The surface that this minibinder covered on its target, a chalcone isomerase domain-containing protein from Aquabacterium sp., consisted mostly of loops, with a short stretch of helix alongside. It presented aromatic rings among basic and acidic side chains, and the 93-residue binder lay against it mainly through two helices.

Target sequence: MKITFRRALLACCLAAAFPALAEQVADLDGQAQFPTTAMVAGTRLQLNGAAVRKRGYFKPDAVAIYLPAKATTLDGVVGMKGPKRMQVHVLRELDGATISRYFVNDFKLVSTEEEFKQLINEVAQVGKVYGSLHRVYKGDVILIDWIPGKGIVSTMNGKPLGTPIQSELLFEISLRMGMGANAPADMRDQLLGNRPLKIIEADAAPLPQRTAQVPPT

Starting binder sequence: MEMTAMEFLAMAKQGVLDVMKVLKESDSEEAHEDYMEMIRDFIAHLKMMLANPGNYTEEELRAARKEVKFSKRELKKAKKLYKKAKRKNRRRR

In silico complex, binder last:
């Protein structure tokens, strides 16, 4: 009977569609773990690279870059069409005013005078959004997505962080902070996939280490 | 970023100021322990500079001596804040 045969095929296909595969993550020496893929605006992105950010001896966060395809140069990342993600894992407690100041200072360092003048309102908007946060805590996750046709869409722990900013140039300048000529060479190499990442399987059964994180996609 | 030693020292000093701002408001013992260790690491870096004076300019060495004094003072403040946080957490148990 067609129903019995279709049920057997569906059961076989479902068994084949759910193999015992663990989610793969990139591990930054136990400091942060990043899934190897992400879904952004209906597009599956690949982890391009990840690094721990350093400000002297202060390590406030780790950042990962997700792209539709692999890129090993900043020009390759900027010129790539489609959605992109910067995923930030907070490693140390900070107030929002400090994060706002870090963003503005980094922006000034990696932008031209003309770019800064052009984007002063957008920079102020980002600074105000982060400055309105009282505090970020270890384990907080910030997603900063470039979505064609919508702009820069940011969330913190699954909730909107400000409103979308329609500036591709602002997103490109933000990429310079980690991957540009003025970025630390170590961080640039790591984000551009020029350093190997340790890929491990995240076992969903015995390690509920993600209870405070955005659910994996 | 290609930084001079002077630029690195300025950034690291600002980092100490930023973390002290958090410690004045935080009751998290983990945050206090983390940030004291971070300040100790900066002091160790400064002491390494002063132990190897041939690798640095006189201006850089003068800045390093100034930053040792500053960072030791801030670490002393951080230790007091840590003791306060521990007492406050004990009263909550």
């Amino acid at each position: 009977m067609k129903i019995t045969f279709r049920r057997a095929l569906l059961a076989c296909c479902l068994a084949a569609a759910f193999p015992a595969l663990a989610e793969q993550v990139a591990d930054l020496d136990g400091q942060a773990q990043f899934p190897t893929t992400a879904m952004v605006a209906g597009t599956r992105l690949q982890l391009n690279g990840a690094a721990v950010r350093k400000r002297g001896y202060f390590k406030p966060d780790a950042v990962a870059i997700y792209l539709p395809a692999k890129a090993t140069t900043l020009d390759g990342v900027v010129g790539m069409k489609g959605p992109k993600r910067m995923q930030v894992h907070v490693l140390r407690e900070l107030d929002g005013a400090t994060i706002s100041r870090y963003f503005v200072n980094d922006f000034k360092l990696v932008s031209t005078e003309e770019e800064f003048k052009q984007l002063i309102n957008e920079v102020a908007q980002v600074g105000k959004v982060y400055g309105s946060l009282h505090r970020v805590y270890k384990g907080d996750v910030i997603l900063i997505d470039w979505i064609p046709g919508k702009g820069i869409v940011s969330t913190m722990n699954g909730k909107p962080l400000g409103t979308p900013i329609q500036s591709e140039l602002l997103f490109e300048i933000s990429l310079r902070m980690g991957m540009g000529a003025n970025a630390p060479a170590d961080m640039r190499d790591q984000l551009l996939g020029n350093r190997p990442l340790k890929i491990i399987e995240a076992d969903a059964a015995p390690l509920p280490q993600r209870t405070a994180q955005v659910p994996p996609t | 970023m290609e930084m001079t030693a002077m630029e690195f020292l300025a950034m690291a000093k600002q980092g100490v100021l930023d973390v002290m701002k958090v410690l004045k408001e935080s009751d998290s013992e983990e945050a206090h322990e983390d940030y004291m260790e971070m300040i100790r690491d900066f002091i160790a870096h400064l002491k390494m500079m002063l132990a190897n004076p041939g690798n640095y300019t006189e201006e850089e060495l003068r800045a390093a001596r100034k930053e040792v004094k500053f960072s030791k003072r801030e670490l002393k403040k951080a230790k007091k804040l840590y003791k306060k946080a521990k007492r406050k957490n004990r009263r909550r148990r």

All structures and binding effects described here were computed, not measured. Each variant was made from the template, meaning the best design up to that point.

## Gly15 to Asn

The first mutation changed binder glycine 15 to asparagine, at a spot in the first helix with no stable target contact. Predicted binding strength was far higher than for the starting design, and the variant became the template. Asn15 hydrogen-bonded to the backbone of target Arg55 and rested against target Phe58, although binder Asp18 stopped packing against target Tyr102. The small amide probably filled unused space while anchoring a target loop.

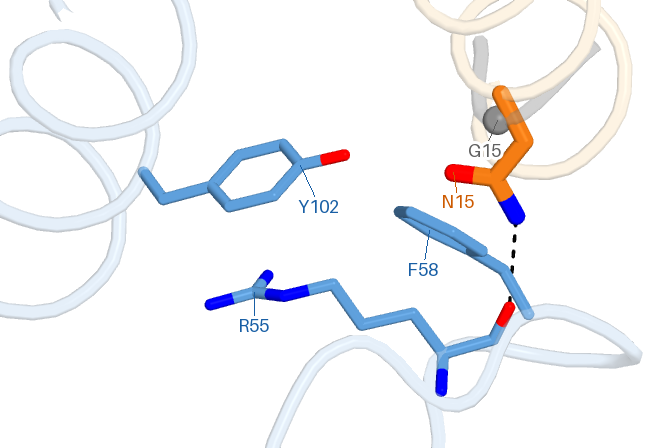
Gly15 to Asn, with the old residue gray, the new one orange, and target Arg55, Phe58 and Tyr102 blue. Throughout, dashed lines are the polar contacts of just the one model drawn; some don't hold up in repeat predictions, and the text doesn't count them.

## Ser26 to Thr

In the loop between the binder's helices, serine 26, which hydrogen-bonded to target Glu93, was mutated to threonine. The modelled complex bound more tightly than the template, and the mutation was kept. Thr26 preserved the bond, and binder Glu30 now leaned on target Lys138. The branched side chain may have steadied the loop in this template.

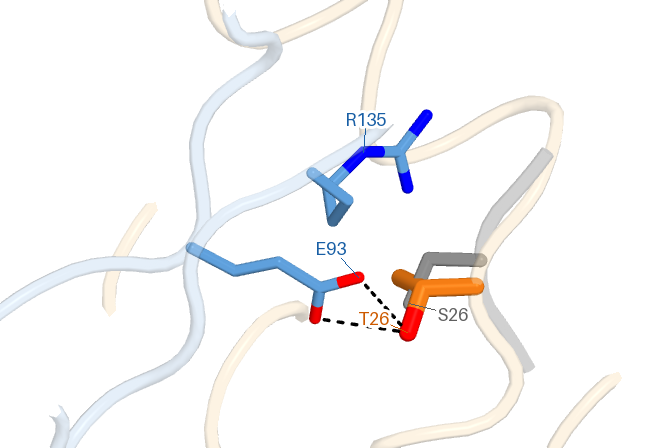
Ser26 to Thr, with target Glu93 and Arg135.

## Ser28 to Val

Serine 28, a binder loop residue that only grazed target Glu93, was changed to valine. Owing to this mutation, the complex was predicted to weaken greatly, so serine stayed. Valine made the same glancing contact, leaving the loss unexplained by the interface.

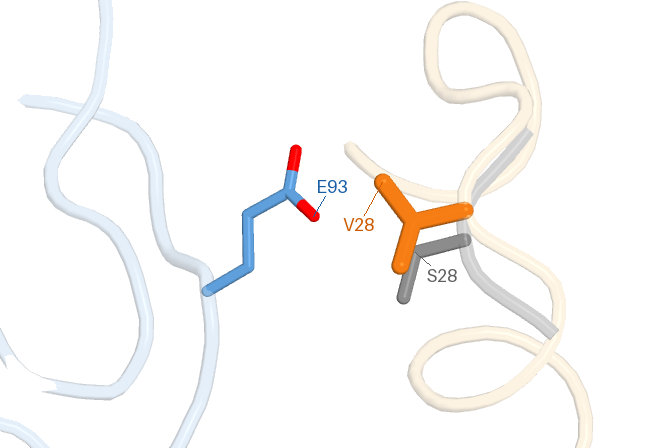
Ser28 to Val, with target Glu93.

## Phe42 to Tyr

In the binder's second helix, phenylalanine 42, which brushed target Tyr57, was mutated to tyrosine. In silico, affinity declined sharply relative to the template, and the variant was dropped. Tyr42 found no lasting partner. Despite new contacts elsewhere, binder Thr26 lost its bond to target Glu93, and binder Asp34 and Tyr35 lost their packing against target Arg92 and Phe58, respectively. The added hydroxyl may have shifted how the binder sat.

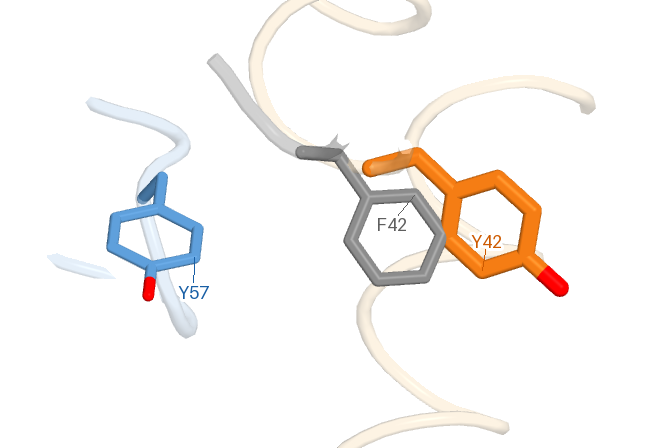
Phe42 to Tyr, with target Tyr57.

## Asp41 to Gly

Binder aspartate 41, which lay against target Tyr57 from the second helix, was changed to glycine. Computed binding strength was far lower than for the template, which was retained. Gly41 made no consistent contact. Removing the side chain likely cost Tyr57 some support, and glycine may also have loosened the helix.

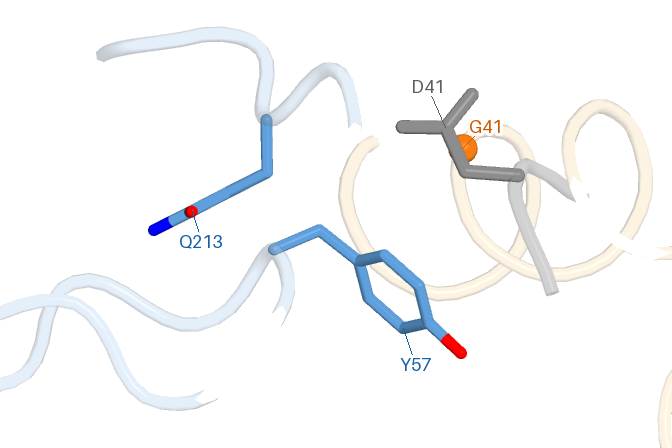
Asp41 to Gly, with target Tyr57 and Gln213.

## His45 to Ile

One turn along, binder histidine 45 was mutated to isoleucine. The histidine had both packed against target Tyr57 and hydrogen-bonded to it. The modelled complex bound much less tightly than the template, so histidine remained. Ile45 kept the packing but could not form the bond. Other contacts rearranged, with binder Phe8 leaving Tyr57, which suggested that the polar ring had helped to position the binder.

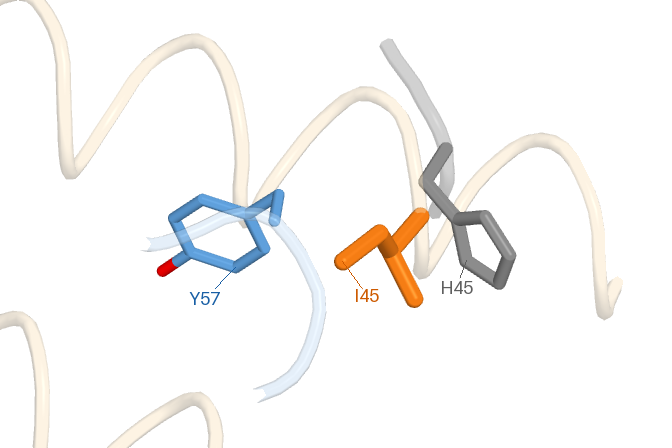
His45 to Ile, with target Tyr57.

## Asp34 to Glu

Aspartate 34, in the binder's second helix, was lengthened to glutamate. It had rested on target Arg92 and formed a salt bridge with it. With this mutation the predicted complex weakened, and the template stood. Glu34 kept both interactions and added a salt bridge to target Lys138, while binder Glu30 lost its packing against that lysine. The two glutamates may have competed for one partner.

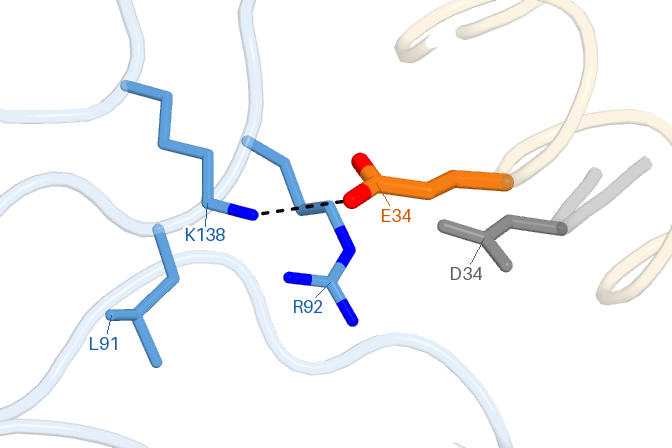
Asp34 to Glu, with target Leu91, Arg92 and Lys138.

## Tyr35 to Asp

Binder tyrosine 35 was mutated to aspartate. From the second helix, it had contacted target Phe58 and Arg92 and hydrogen-bonded to the backbone of target Glu93. In silico, affinity improved over the template, and the mutation was carried forward. Asp35 traded those contacts for a salt bridge with Arg92, while binder Asp34 gained one with target Lys138. Matching the charge of this basic patch apparently outweighed the lost aromatic packing.

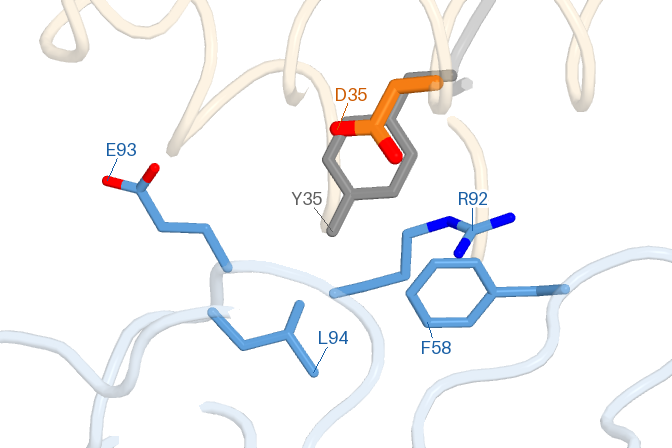
Tyr35 to Asp, with target Phe58, Arg92, Glu93 and Leu94.

## Lys21 to Thr

Lysine 21, in the binder's first helix and by now only skimming target Asp95, was changed to threonine. Predicted binding strength seemed level with the template, so lysine was kept. Thr21 hydrogen-bonded to Asp95, but such a bond may do little more than replace bonds to water.

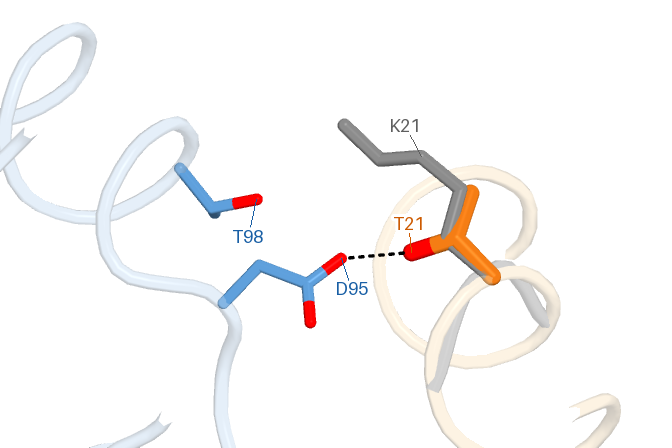
Lys21 to Thr, with target Asp95 and Thr98.

## Thr26 to Glu

Binder threonine 26, the loop's hydrogen-bond partner for target Glu93, was mutated to glutamate. The modelled complex bound far less tightly than the template, and the variant was set aside. The bond disappeared, Glu26 placed its negative charge beside Glu93, and binder Glu30 no longer packed against target Lys138. Exchanging a hydrogen bond for repulsion was the likely cause.

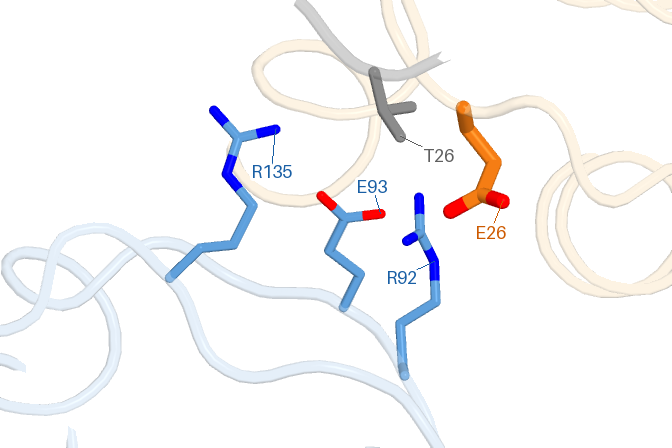
Thr26 to Glu, with target Arg92, Glu93 and Arg135.

## Phe42 to Asp

Binder phenylalanine 42, still in marginal contact with target Tyr57, was changed to aspartate. Owing to this mutation, the predicted complex strengthened, and the variant became the template. Asp42 touched Tyr57 just as lightly, and binder Asp18 lost its hydrogen bond to target Tyr102, so the contacts did not account for the gain. A small acid may have suited the positive charge around target Arg55.

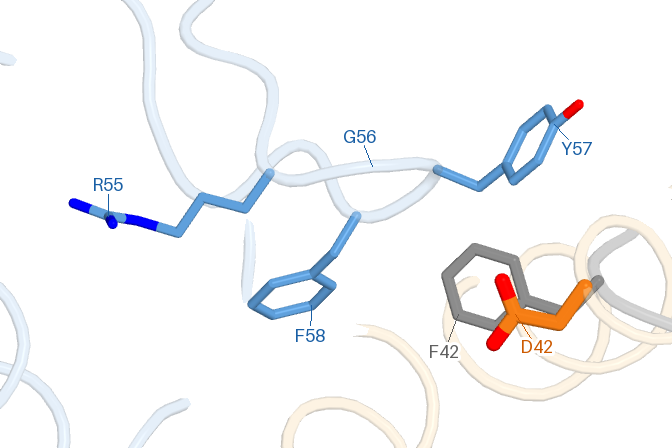
Phe42 to Asp, with target Arg55, Gly56, Tyr57 and Phe58.

## Thr26 to Ser

Binder threonine 26, now both hydrogen-bonded to target Glu93 and nestled against it, was returned to serine. In silico, affinity was about on par with the template, which kept its threonine. Ser26 held the bond without the packing. The hydroxyl thus seemed to be the important feature, with the value of the methyl group depending on the surrounding sequence.

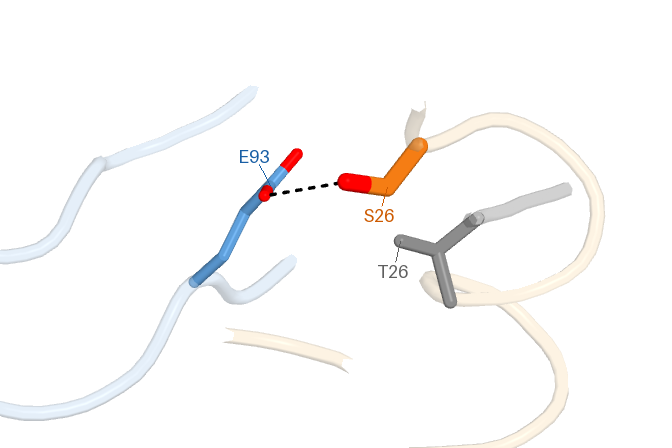
Thr26 to Ser, with target Glu93.

## Val22 to Gln

In the binder's first helix, valine 22, which sat against target Glu93, Leu94 and Arg135, was mutated to glutamine. Computed binding strength fell far below the template's, and valine stayed. Gln22 still packed against Glu93 and Leu94, and it hydrogen-bonded to Arg135 and the backbone of target Asp95. Those bonds perhaps failed to repay the cost of confining a longer, polar side chain where a compact, nonpolar one had fitted.

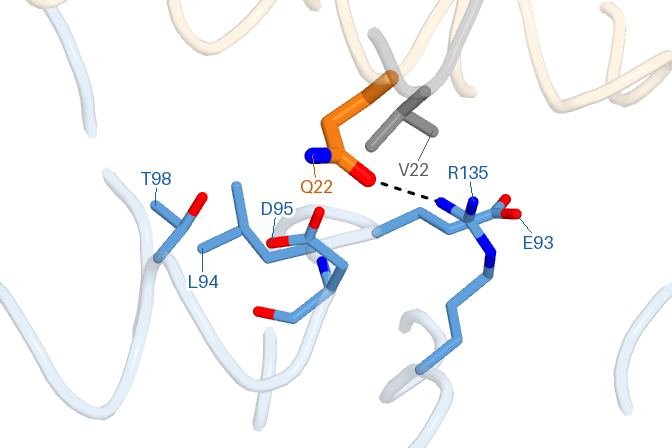
Val22 to Gln, with target Glu93, Leu94, Asp95, Thr98 and Arg135.

## Asp42 to Val

Binder aspartate 42, which scarcely reached target Tyr57, was changed to valine. The modelled complex bound much less tightly than the template, so aspartate was retained. Val42 pressed against Tyr57, and the first helix gained some contacts, but binder Val22, Glu30 and Asp34 lost their packing against target Arg135, Lys138 and Arg92, respectively. A closer fit at Tyr57 may have tilted the binder away from these basic residues, and losing the negative charge may also have mattered.

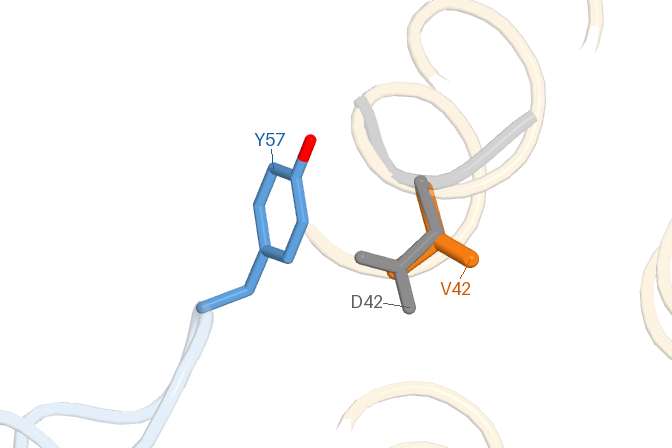
Asp42 to Val, with target Tyr57 and the old binder superimposed on the new pose.

## Thr26 to Asp

Binder threonine 26, with its hydrogen bond and packing to target Glu93, was mutated to aspartate. With this change, the complex was predicted to weaken severely, and the template was unchanged. Asp26 had no persistent target contact, and the binder adopted a different pose. As with glutamate, an acid here was probably repelled by Glu93.

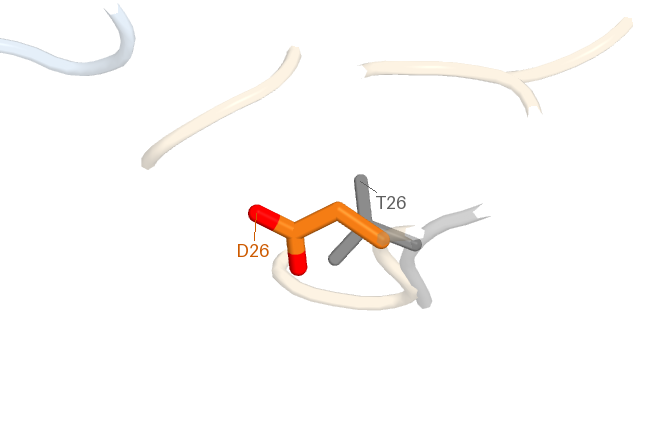
Thr26 to Asp, with the old binder superimposed on the new pose and no target residue near enough to draw.

## What the predictions favored

The best design carried four mutations: glycine 15 to asparagine, serine 26 to threonine, tyrosine 35 to aspartate and phenylalanine 42 to aspartate. Its predicted binding was far better than the starting design's, and its interface was modelled with confidence.

Final binder sequence: MEMTAMEFLAMAKQNVLDVMKVLKETDSEEAHEDDMEMIRDDIAHLKMMLANPGNYTEEELRAARKEVKFSKRELKKAKKLYKKAKRKNRRRR

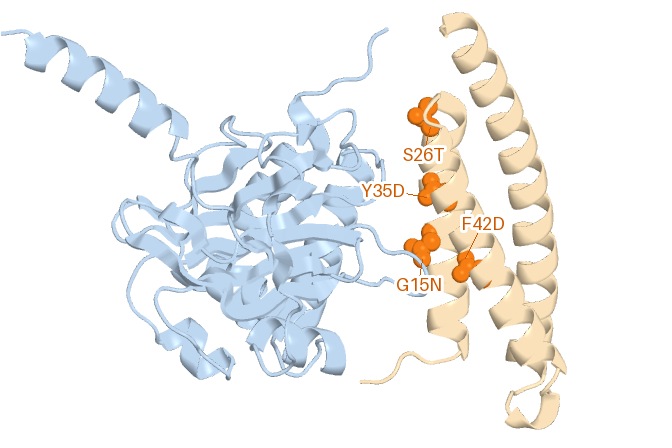
The whole final complex, with the target pale blue, the binder pale orange, and side chains that differ from the start as orange spheres.

Along the target loop from Arg55 to Phe58, the predictions favored packing combined with well-placed hydrogen bonds. Binder Asn15 reached the loop's backbone, while Asp41 and His45 held target Tyr57. Binder Phe8, Met11, Val19 and Met38 supplied nonpolar packing there, though none was varied. At binder position 42, a small acid did better than an aromatic ring or valine.

Around target Arg92, Glu93 and Lys138, the predictions favored a binder with a compact nonpolar residue at position 22, a small hydroxyl side chain at 26, and short acids at 34 and 35. Binder Asp18, Glu25 and Glu30, also unvaried, added salt bridges to target Arg101, Arg135 and Lys138, respectively.

The binder changes that the predictions argued against were an acid at 26, valine at 28, glycine at 41, isoleucine at 45, and tyrosine or valine at 42. They also disfavored the longer glutamine at 22 and glutamate at 34, even though both added polar contacts. On this surface, side chains of fitting size and charge appeared to matter more than extra bonds.